User: The target is spore coat protein C from the Bacillus cereus group: MGNYFYDYYESDRTFKNNINRRDDYKFSSPICNFFKKLTSGDNIDTLIIGGKNHSVDAFVGFDENTGVITFVKDDGAVFIVGCDRLDAVIIDDRDC

The starting nanobody, numbered sequentially, is: QVKLEESGGGSVQAGGSLRLSCAASGHTSSIYYMGWFRQVPGKEREGVARIRVSSGSTWYADSVRDRFTISQDNAKNTVYLQMNSLKLEDTAIYYCTLAYRYRSWSSGEPDVWGQGTQVTVSS

Co-folded model of the target and the binder:
Amino acid sequence: MGNYFYDYYESDRTFKNNINRRDDYKFSSPICNFFKKLTSGDNIDTLIIGGKNHSVDAFVGFDENTGVITFVKDDGAVFIVGCDRLDAVIIDDRDC
Amino acid sequence: QVKLEESGGGSVQAGGSLRLSCAASGHTSSIYYMGWFRQVPGKEREGVARIRVSSGSTWYADSVRDRFTISQDNAKNTVYLQMNSLKLEDTAIYYCTLAYRYRSWSSGEPDVWGQGTQVTVSS
């Protein structure tokens, strides 16, 4: 029956998709994992997204459930981006 | 060690202008912000203006926005605060400061403080 084949295929794909989607939604890339360790107010100099530089001032927070990172810019403006959209992060921290 | 050398304070009539200067010397690498805090006697110190050394981006307290301008020279070791349209409430000790971290500035605890320069605005 079409429902049996569809249900089996979809069930098998759903299990694999759920595992893959859980891994993708865990945001486990090296850059995403890096932001899990940061504290609000930590210096961030530059974000590289699609080969373009974006100046920011500091890390604000990382929502690990959605993968969304919030940064603050000068004048208090907010910059929001998915951690999986970052190509690189430049940090100029004298203490390190 | 970093040292801050301040100059430019003094007395002025309301509506007048003053320009403060601050030069950083010593190990000036990795300075994130330079700027000014001020303190009215008996009150808490408050941030006035800051500049992000790497980009030149600026921030101003609402009370001085559009009247004060912070700038840096090309060497980025000297900052200036042009204070226009001065008011009686601008009377305070002005401290040049620097911070190595956003958090230091935003918490009101910059890493290095100058000696302070008196600014007095009179009617």
């Amino acid at each position: 029956m079409g429902n049996y084949f569809y249900d089996y295929y979809e069930s098998d794909r759903t299990f694999k998709n759920n595992i893959n989607r859980r891994d993708d939604y865990k945001f486990s890339s090296p850059i995403c994992n890096f932001f899990k360790k940061l504290t609000s107010g930590d210096n961030i100099d530059t974000l590289i997204i699609g080969g373009k530089n974006h100046s920011v001032d500091a890390f604000v927070g990382f929502d690990e459930n959605t993968g969304v990172i919030t940064f603050v810019k000068d004048d208090g403006a907010v910059f929001i981006v998915g951690c999986d959209r970052l190509d690189a992060v430049i940090i100029d921290d004298r203490d390190c | 060690q970093v040292k801050l050398e301040e100059s430019g304070g003094g007395s002025v009539q309301a509506g007048g202008s003053l320009r403060l200067s601050c030069a950083a010397s010593g190990h000036t690498s990795s300075i994130y912000y330079m700027g000014w805090f001020r303190q009215v006697p008996g009150k808490e110190r408050e941030g006035v203006a800051r500049i992000r050394v790497s980009s030149g981006s600026t921030w101003y307290a609402d009370s001085v926005r559009d009247r004060f301008t912070i700038s840096q020279d090309n060497a980025k070791n000297t900052v200036y605060l042009q204070m226009n349209s001065l008011k009686l409430e601008d009377t305070a000790i002005y401290y040049c400061t620097l911070a190595y971290r956003y958090r230091s500035w935003s918490s009101g605890e910059p890493d290095v403080w100058g000696q302070g320069t008196q600014v007095t605005v009179s009617s």

All structures and binding outcomes here are computed, and none has been measured experimentally.

The first variant changes S to R at position 55 in the binder's CDR2, where serine makes no lasting target contact. Does it outperform the starting design?

Model: Yes, it is predicted to outperform it and becomes the incumbent, the design that further mutations build on. R55 forms salt bridges with target D45 and D57, hydrogen bonds to the D45 and V56 backbones, and packs against and hydrogen bonds to target S55. A long, positive side chain probably reaches acidic groups that serine cannot.

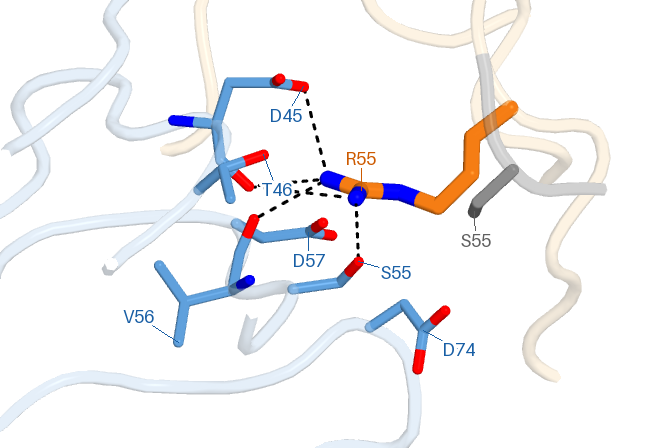
S to R at position 55 near target D45, S55, V56 and D57, with the old side chain gray, the new one orange and target residues blue. The close-ups each come from a single predicted structure, whose polar contacts are dashed; a bond that most other predictions lack is treated as absent in the text.

User: Binder R52 in CDR2 pairs with target D45 and D57 and hydrogen bonds to the V56 backbone. Is R to S at position 52 likely to gain or lose affinity?

Model: It is likely to lose a great deal. No reliable bound arrangement emerges, which suggests that arginine's charge and reach anchor the interface.

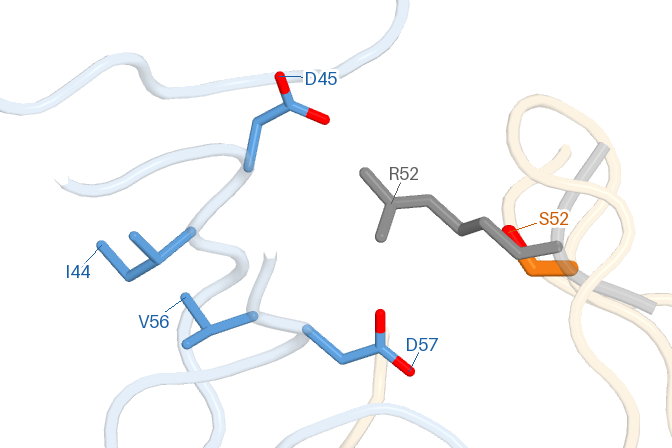
R to S at position 52 beside target D45, V56 and D57.

User: Binder S30 in CDR1 only grazes target R94 and D95. What is the effect of S to N at position 30?

Model: Neutral: predicted binding is about the same, so S30 stays. Asparagine rests against target R94, apparently adding little.

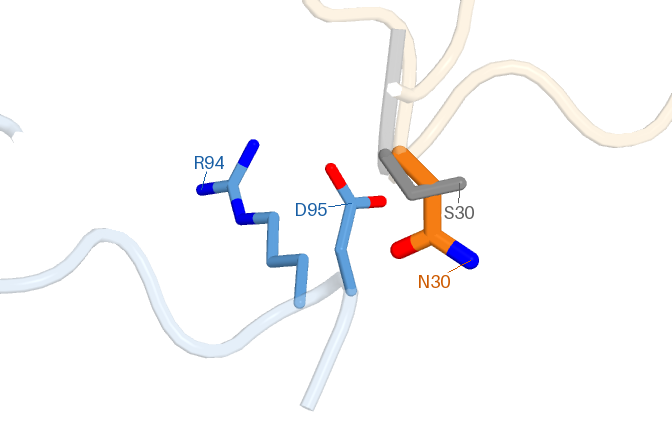
S to N at position 30 beside target R94 and D95.

User: Does R to Q at position 52, replacing the arginine that bridges target D45 and D57, outperform the incumbent?

Model: No, it is predicted to underperform badly, with no dependable docking. Glutamine is fairly long and can hydrogen bond, so the missing charge is a likely cause.

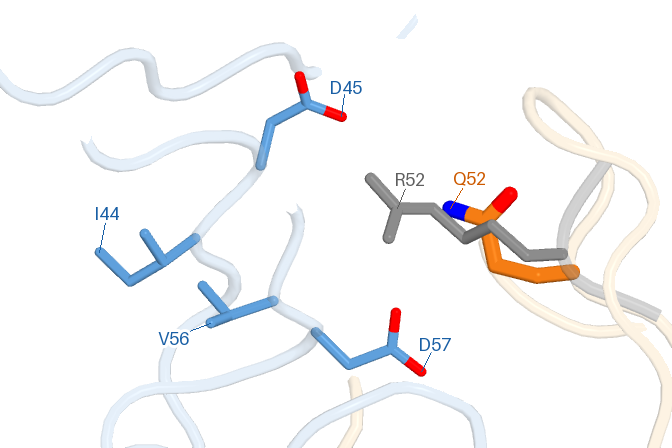
R to Q at position 52 beside target D45, V56 and D57.

User: Binder I31 in CDR1 has no persistent target contact. Would I to W at position 31 gain or lose affinity?

Model: A large loss is expected. W31 packs against target D92, but binder Y32 and Y33 lose their hydrogen bonds to target I44 and D57. The bulky ring probably displaces its neighbours.

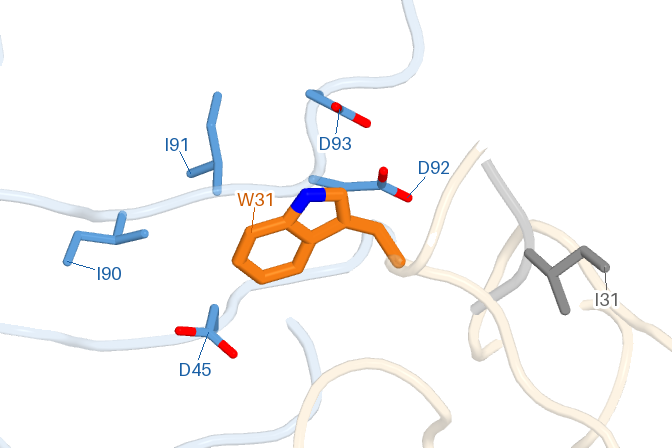
I to W at position 31 near target D45 and D92, with the old binder laid onto the new pose.

User: Binder Y32 in CDR1 lies against target N43 and hydrogen bonds to the I44 and D57 backbones. Characterise Y to Q at position 32.

Model: Strongly unfavourable in the prediction, which finds no convincing complex. A flexible amide apparently cannot replace the ring's broad packing surface.

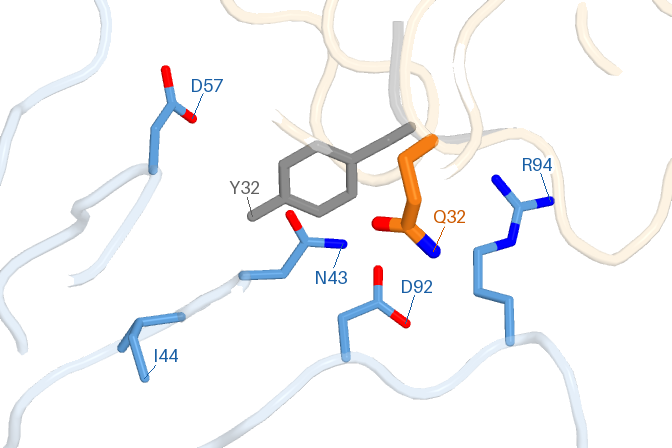
Y to Q at position 32 beside target N43, I44 and D57.

User: Binder R50, at the start of CDR2, hydrogen bonds to the backbone of target D74. Does R to N at position 50 beat the incumbent?

Model: No, it is predicted to fall far behind. N50 holds no stable contact, the binder shifts, and its R103 lets go of target S40 and G41. A long cation may be needed near this acidic surface.

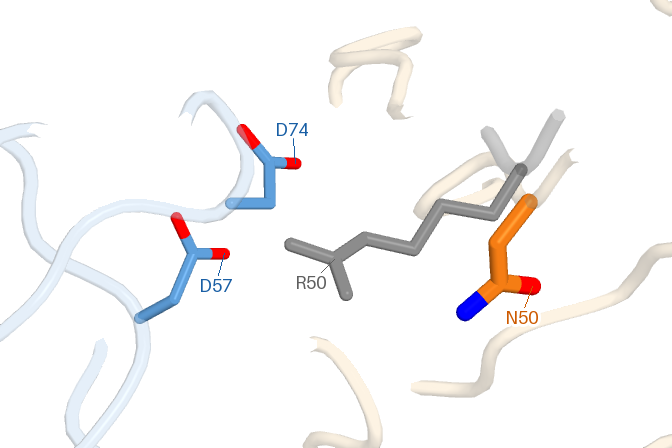
R to N at position 50 beside target D57 and D74.

User: Y to F at position 32 removes the hydroxyl that bonds to the target's I44 and D57 backbones. Is affinity likely to rise or fall?

Model: Likely neither, and Y32 stays. Phenylalanine packs against target N43 and D57 without those hydrogen bonds, suggesting that the ring matters more than the hydroxyl.

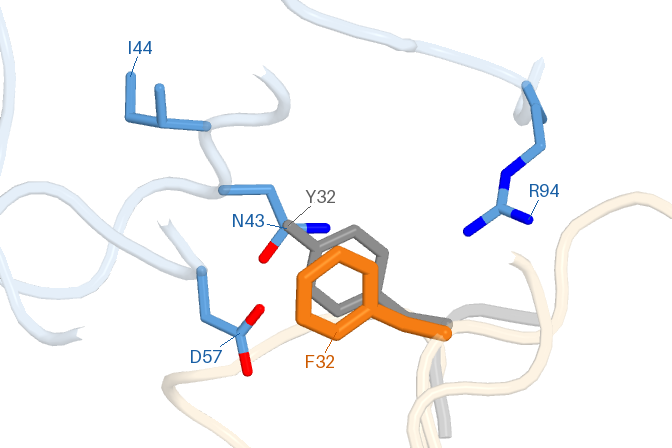
Y to F at position 32 beside target N43, I44 and D57.

User: Consider S to Y at position 29 with Y to L at position 32, both in CDR1. Binder S29 has no regular contact, while Y32 meets target N43, I44 and D57. What is the effect?

Model: Modelled binding suffers severely. Y29 only brushes target R94, and L32 hardly reaches N43. Losing the ring at 32 is a plausible cause, though the mutations are not separated.

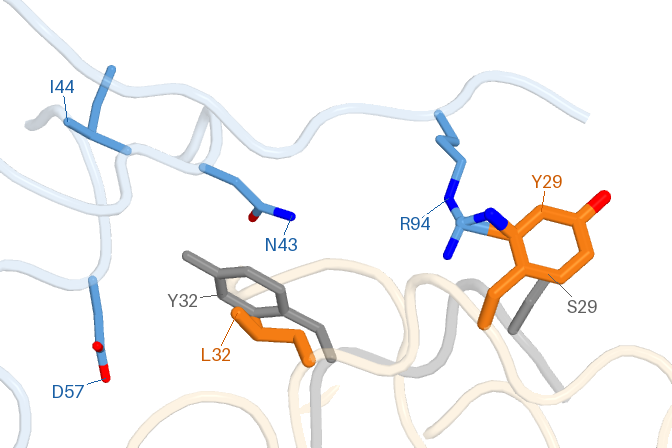
Y to L at position 32 and S to Y at position 29 near target N43, I44, D57 and R94.

User: Binder S57 in CDR2 touches and hydrogen bonds to target D74. Does S to P at position 57 outperform the incumbent?

Model: No, it is predicted to do much worse. Proline still touches D74 but cannot donate a hydrogen bond. Binder R55 also loses its salt bridge to target D57, and binder W59 leaves target D75, so proline may distort the loop.

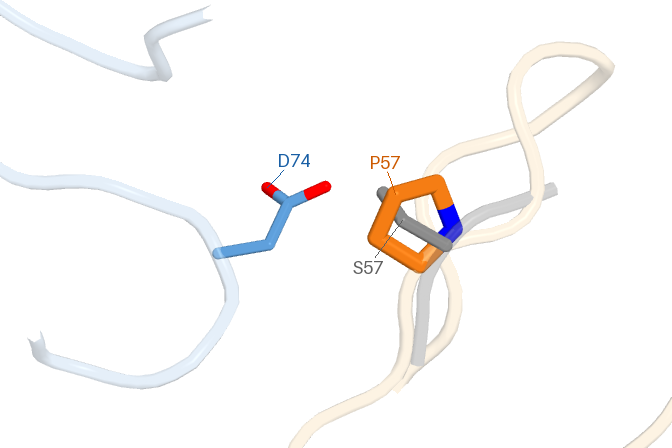
S to P at position 57 beside target D74.

User: Take Y to W at position 32 with Y to H at position 33. Binder Y32 contacts target N43, I44 and D57, and Y33 packs against and hydrogen bonds to D57. Gain or loss?

Model: A gain is predicted, and this becomes the incumbent. W32 spreads across target N43, I44, D45 and D92 and hydrogen bonds to D57, as does H33. Binder R50 gains a salt bridge to target D57 and R52 one to D74, while R55 loses its bridge to D57. The larger ring and smaller neighbour may fit better together, but neither can be credited alone.

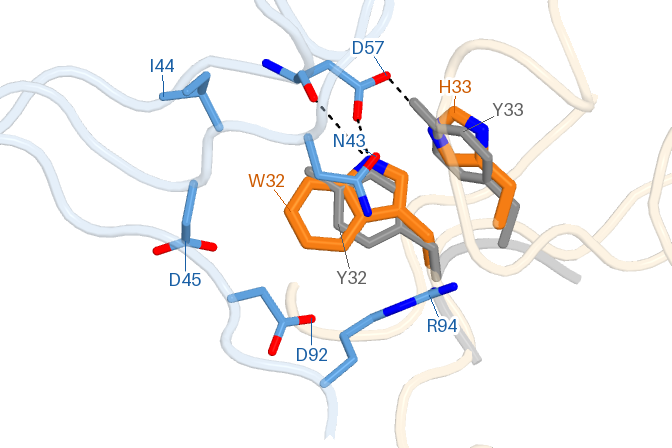
Y to W at position 32 and Y to H at position 33 near target N43, I44, D45, D57 and D92.

User: Binder R103 in CDR3 bonds to the backbones of target S40 and G41, packs against G41 and pairs with D42. Characterise R to L at position 103.

Model: Predicted binding suffers greatly. Leucine keeps no consistent contact, and binder W32, R50 and W59 lose interactions too. Releasing this target loop probably loosens the wider interface.

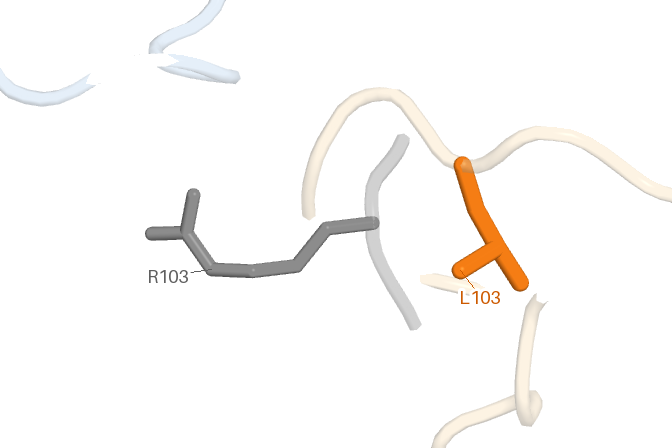
R to L at position 103, with the old binder laid onto the new pose and no target residue close enough to draw.

User: Another variant combines W to R at position 32 with R to S at position 55. Binder W32 contacts target N43, I44, D45, D57 and D92, while R55 bridges D45 and D74. Does it outperform the incumbent?

Model: No, it is predicted to underperform. R32 forms salt bridges with target D45 and D57, and binder S55 hydrogen bonds to D74, but binder R50 and S57 each lose a bond. The variant gives up both the ring and an earlier helpful arginine, so either could be responsible.

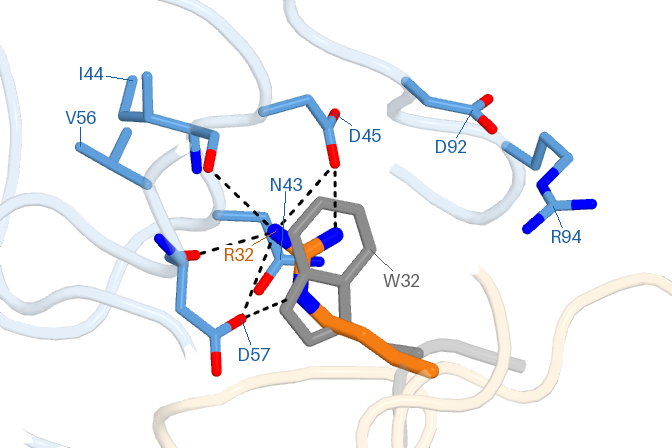
W to R at position 32 beside target N43, I44, D45 and D57.

User: Binder T58 in CDR2 only skims target D74 and D75. Is T to P at position 58 likely to gain or lose affinity?

Model: It is likely to gain, and becomes the incumbent. Proline's contacts are equally faint, and binder R50 loses its hydrogen bond to the target D74 backbone, so contacts do not explain the gain. Proline might stiffen the loop in a useful shape.

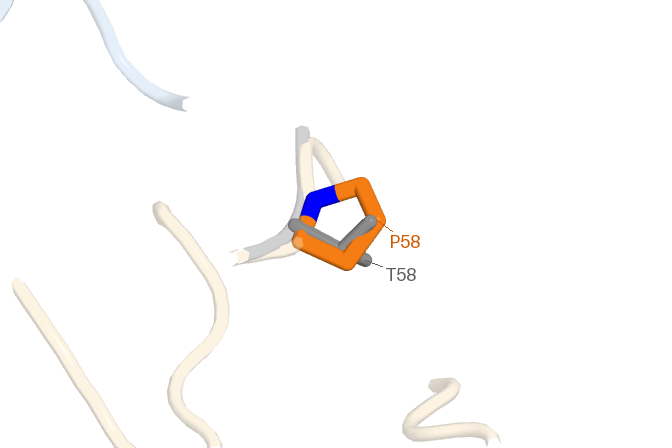
T to P at position 58, with no target residue close enough to draw.

User: What is the effect of P to E at position 58 with R to D at position 103? Binder P58 is marginally near target D74 and D75, and R103 grips S40, G41 and D42.

Model: Unfavourable, by prediction. E58 stays peripheral. D103 keeps the contacts with target G41 but loses S40 and D42, while binder R101 pairs with D42 instead. Both new acids lie near target aspartates and may be repelled, though their shares are unknown.

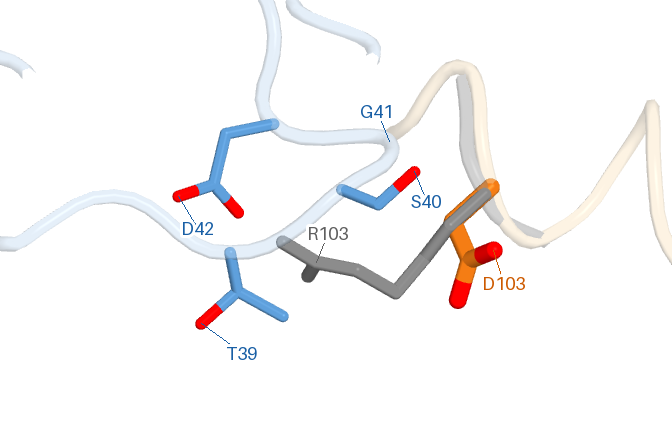
R to D at position 103 beside target S40, G41 and D42.

User: Binder R52 now bridges target D45, D57 and D74. Does R to N at position 52 outperform the incumbent?

Model: No, it is predicted to underperform. Asparagine hydrogen bonds to target D57 and touches D74 but forms no salt bridges. The complex holds together here, unlike with serine or glutamine, perhaps because the surrounding interface has since improved.

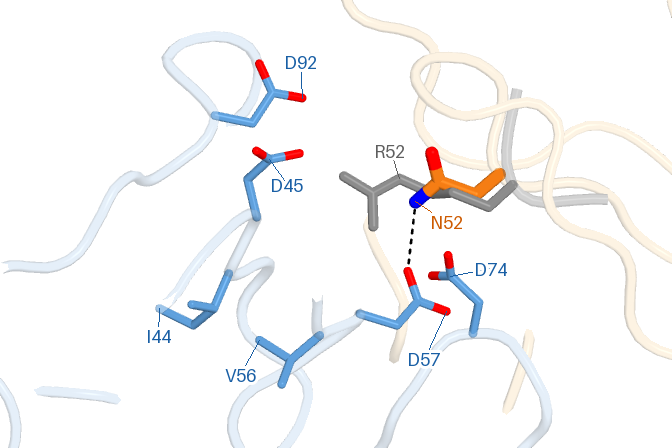
R to N at position 52 beside target D45, D57 and D74.

User: Binder R50 now pairs with target D57. Would R to K at position 50 gain or lose affinity?

Model: Predicted affinity holds, so R50 stays. Lysine keeps the salt bridge and hydrogen bonds to the target D74 backbone. Either long cation seems to serve.

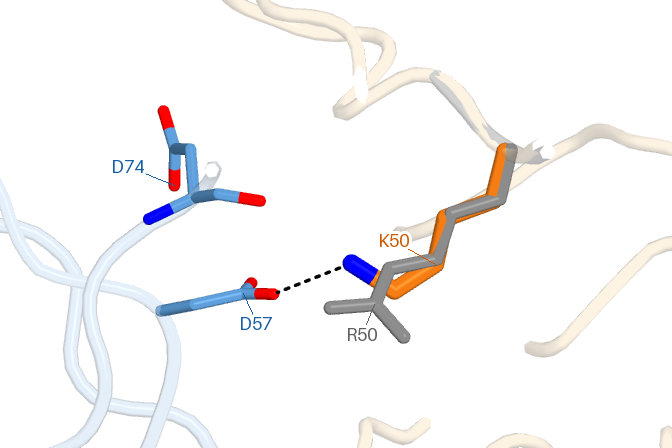
R to K at position 50 beside target D57 and D74.

User: Characterise R to L at position 52 with Y to H at position 100. Binder R52 bridges target D45, D57 and D74, and Y100 in CDR3 bonds through its backbone to N43.

Model: Very unfavourable in the prediction, with no trustworthy binding arrangement. Leucine among aspartates is the likelier culprit, given the other losses at 52, but H100 is not tested alone.

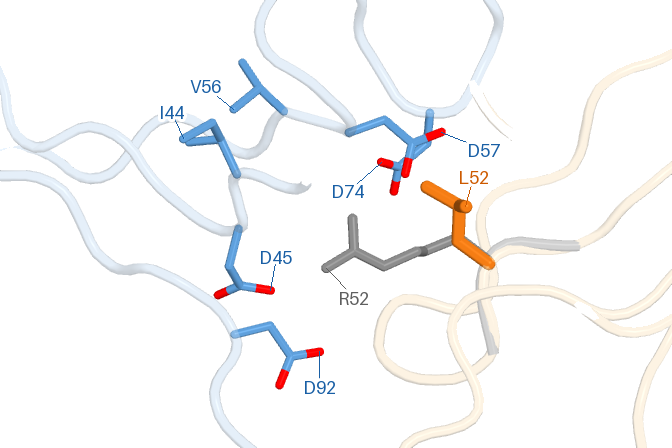
R to L at position 52 near target D45, D57 and D74, with the variant laid onto the earlier design's pose.

User: Does R to N at position 50 with R to H at position 101 outperform the incumbent? Binder R50 pairs with target D57, and R101 in CDR3 lightly touches N43.

Model: No, it is predicted to underperform by a wide margin. N50 merely grazes target D74, and H101 remains marginal. Binder W32 and H33 each lose a hydrogen bond to target D57, with H33 turning to D74. This echoes the earlier loss with N50 alone, although H101 may contribute.

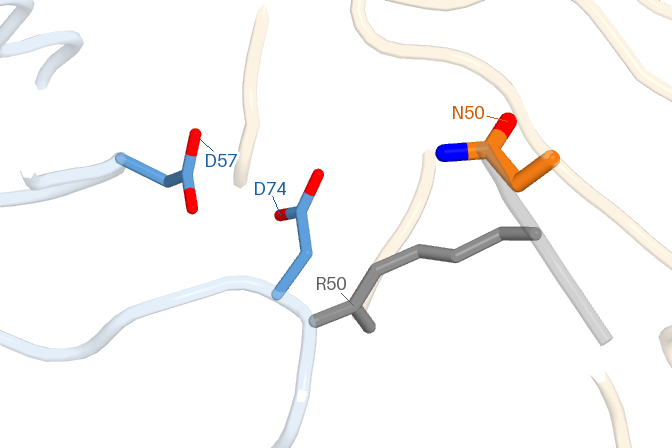
R to N at position 50 beside target D57 and D74.

User: Which design is best overall?

Model: The incumbent carrying W32, H33, R55 and P58, which is predicted to bind far better than the start: QVKLEESGGGSVQAGGSLRLSCAASGHTSSIWHMGWFRQVPGKEREGVARIRVSRGSPWYADSVRDRFTISQDNAKNTVYLQMNSLKLEDTAIYYCTLAYRYRSWSSGEPDVWGQGTQVTVSS

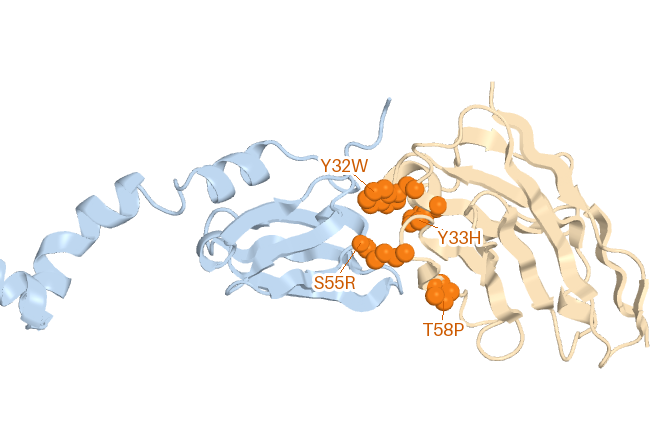
The final complex, with the target pale blue, the binder pale orange and side chains that differ from the start as orange spheres.

User: What does this target want from a binder?

Model: The predictions favor positive side chains facing target D45, D57 and D74: arginine at binder positions 52 and 55, and arginine or lysine at 50. They favor an aromatic ring at binder 32 against target N43, with the best result from tryptophan paired with histidine at 33. Serine at binder 57 bonds to target D74, and proline suits binder 58. In CDR3, binder R103 holds the target's S40 to D42 loop, while Y102 stays packed against target G41, D57, A58 and V72.

They disfavor neutral replacements at binder 50 and 52, leucine at 103, tryptophan at 31 and proline at 57. Non-aromatic residues at 32 and added acids near the target's aspartates also look risky, though much of that evidence comes from paired mutations.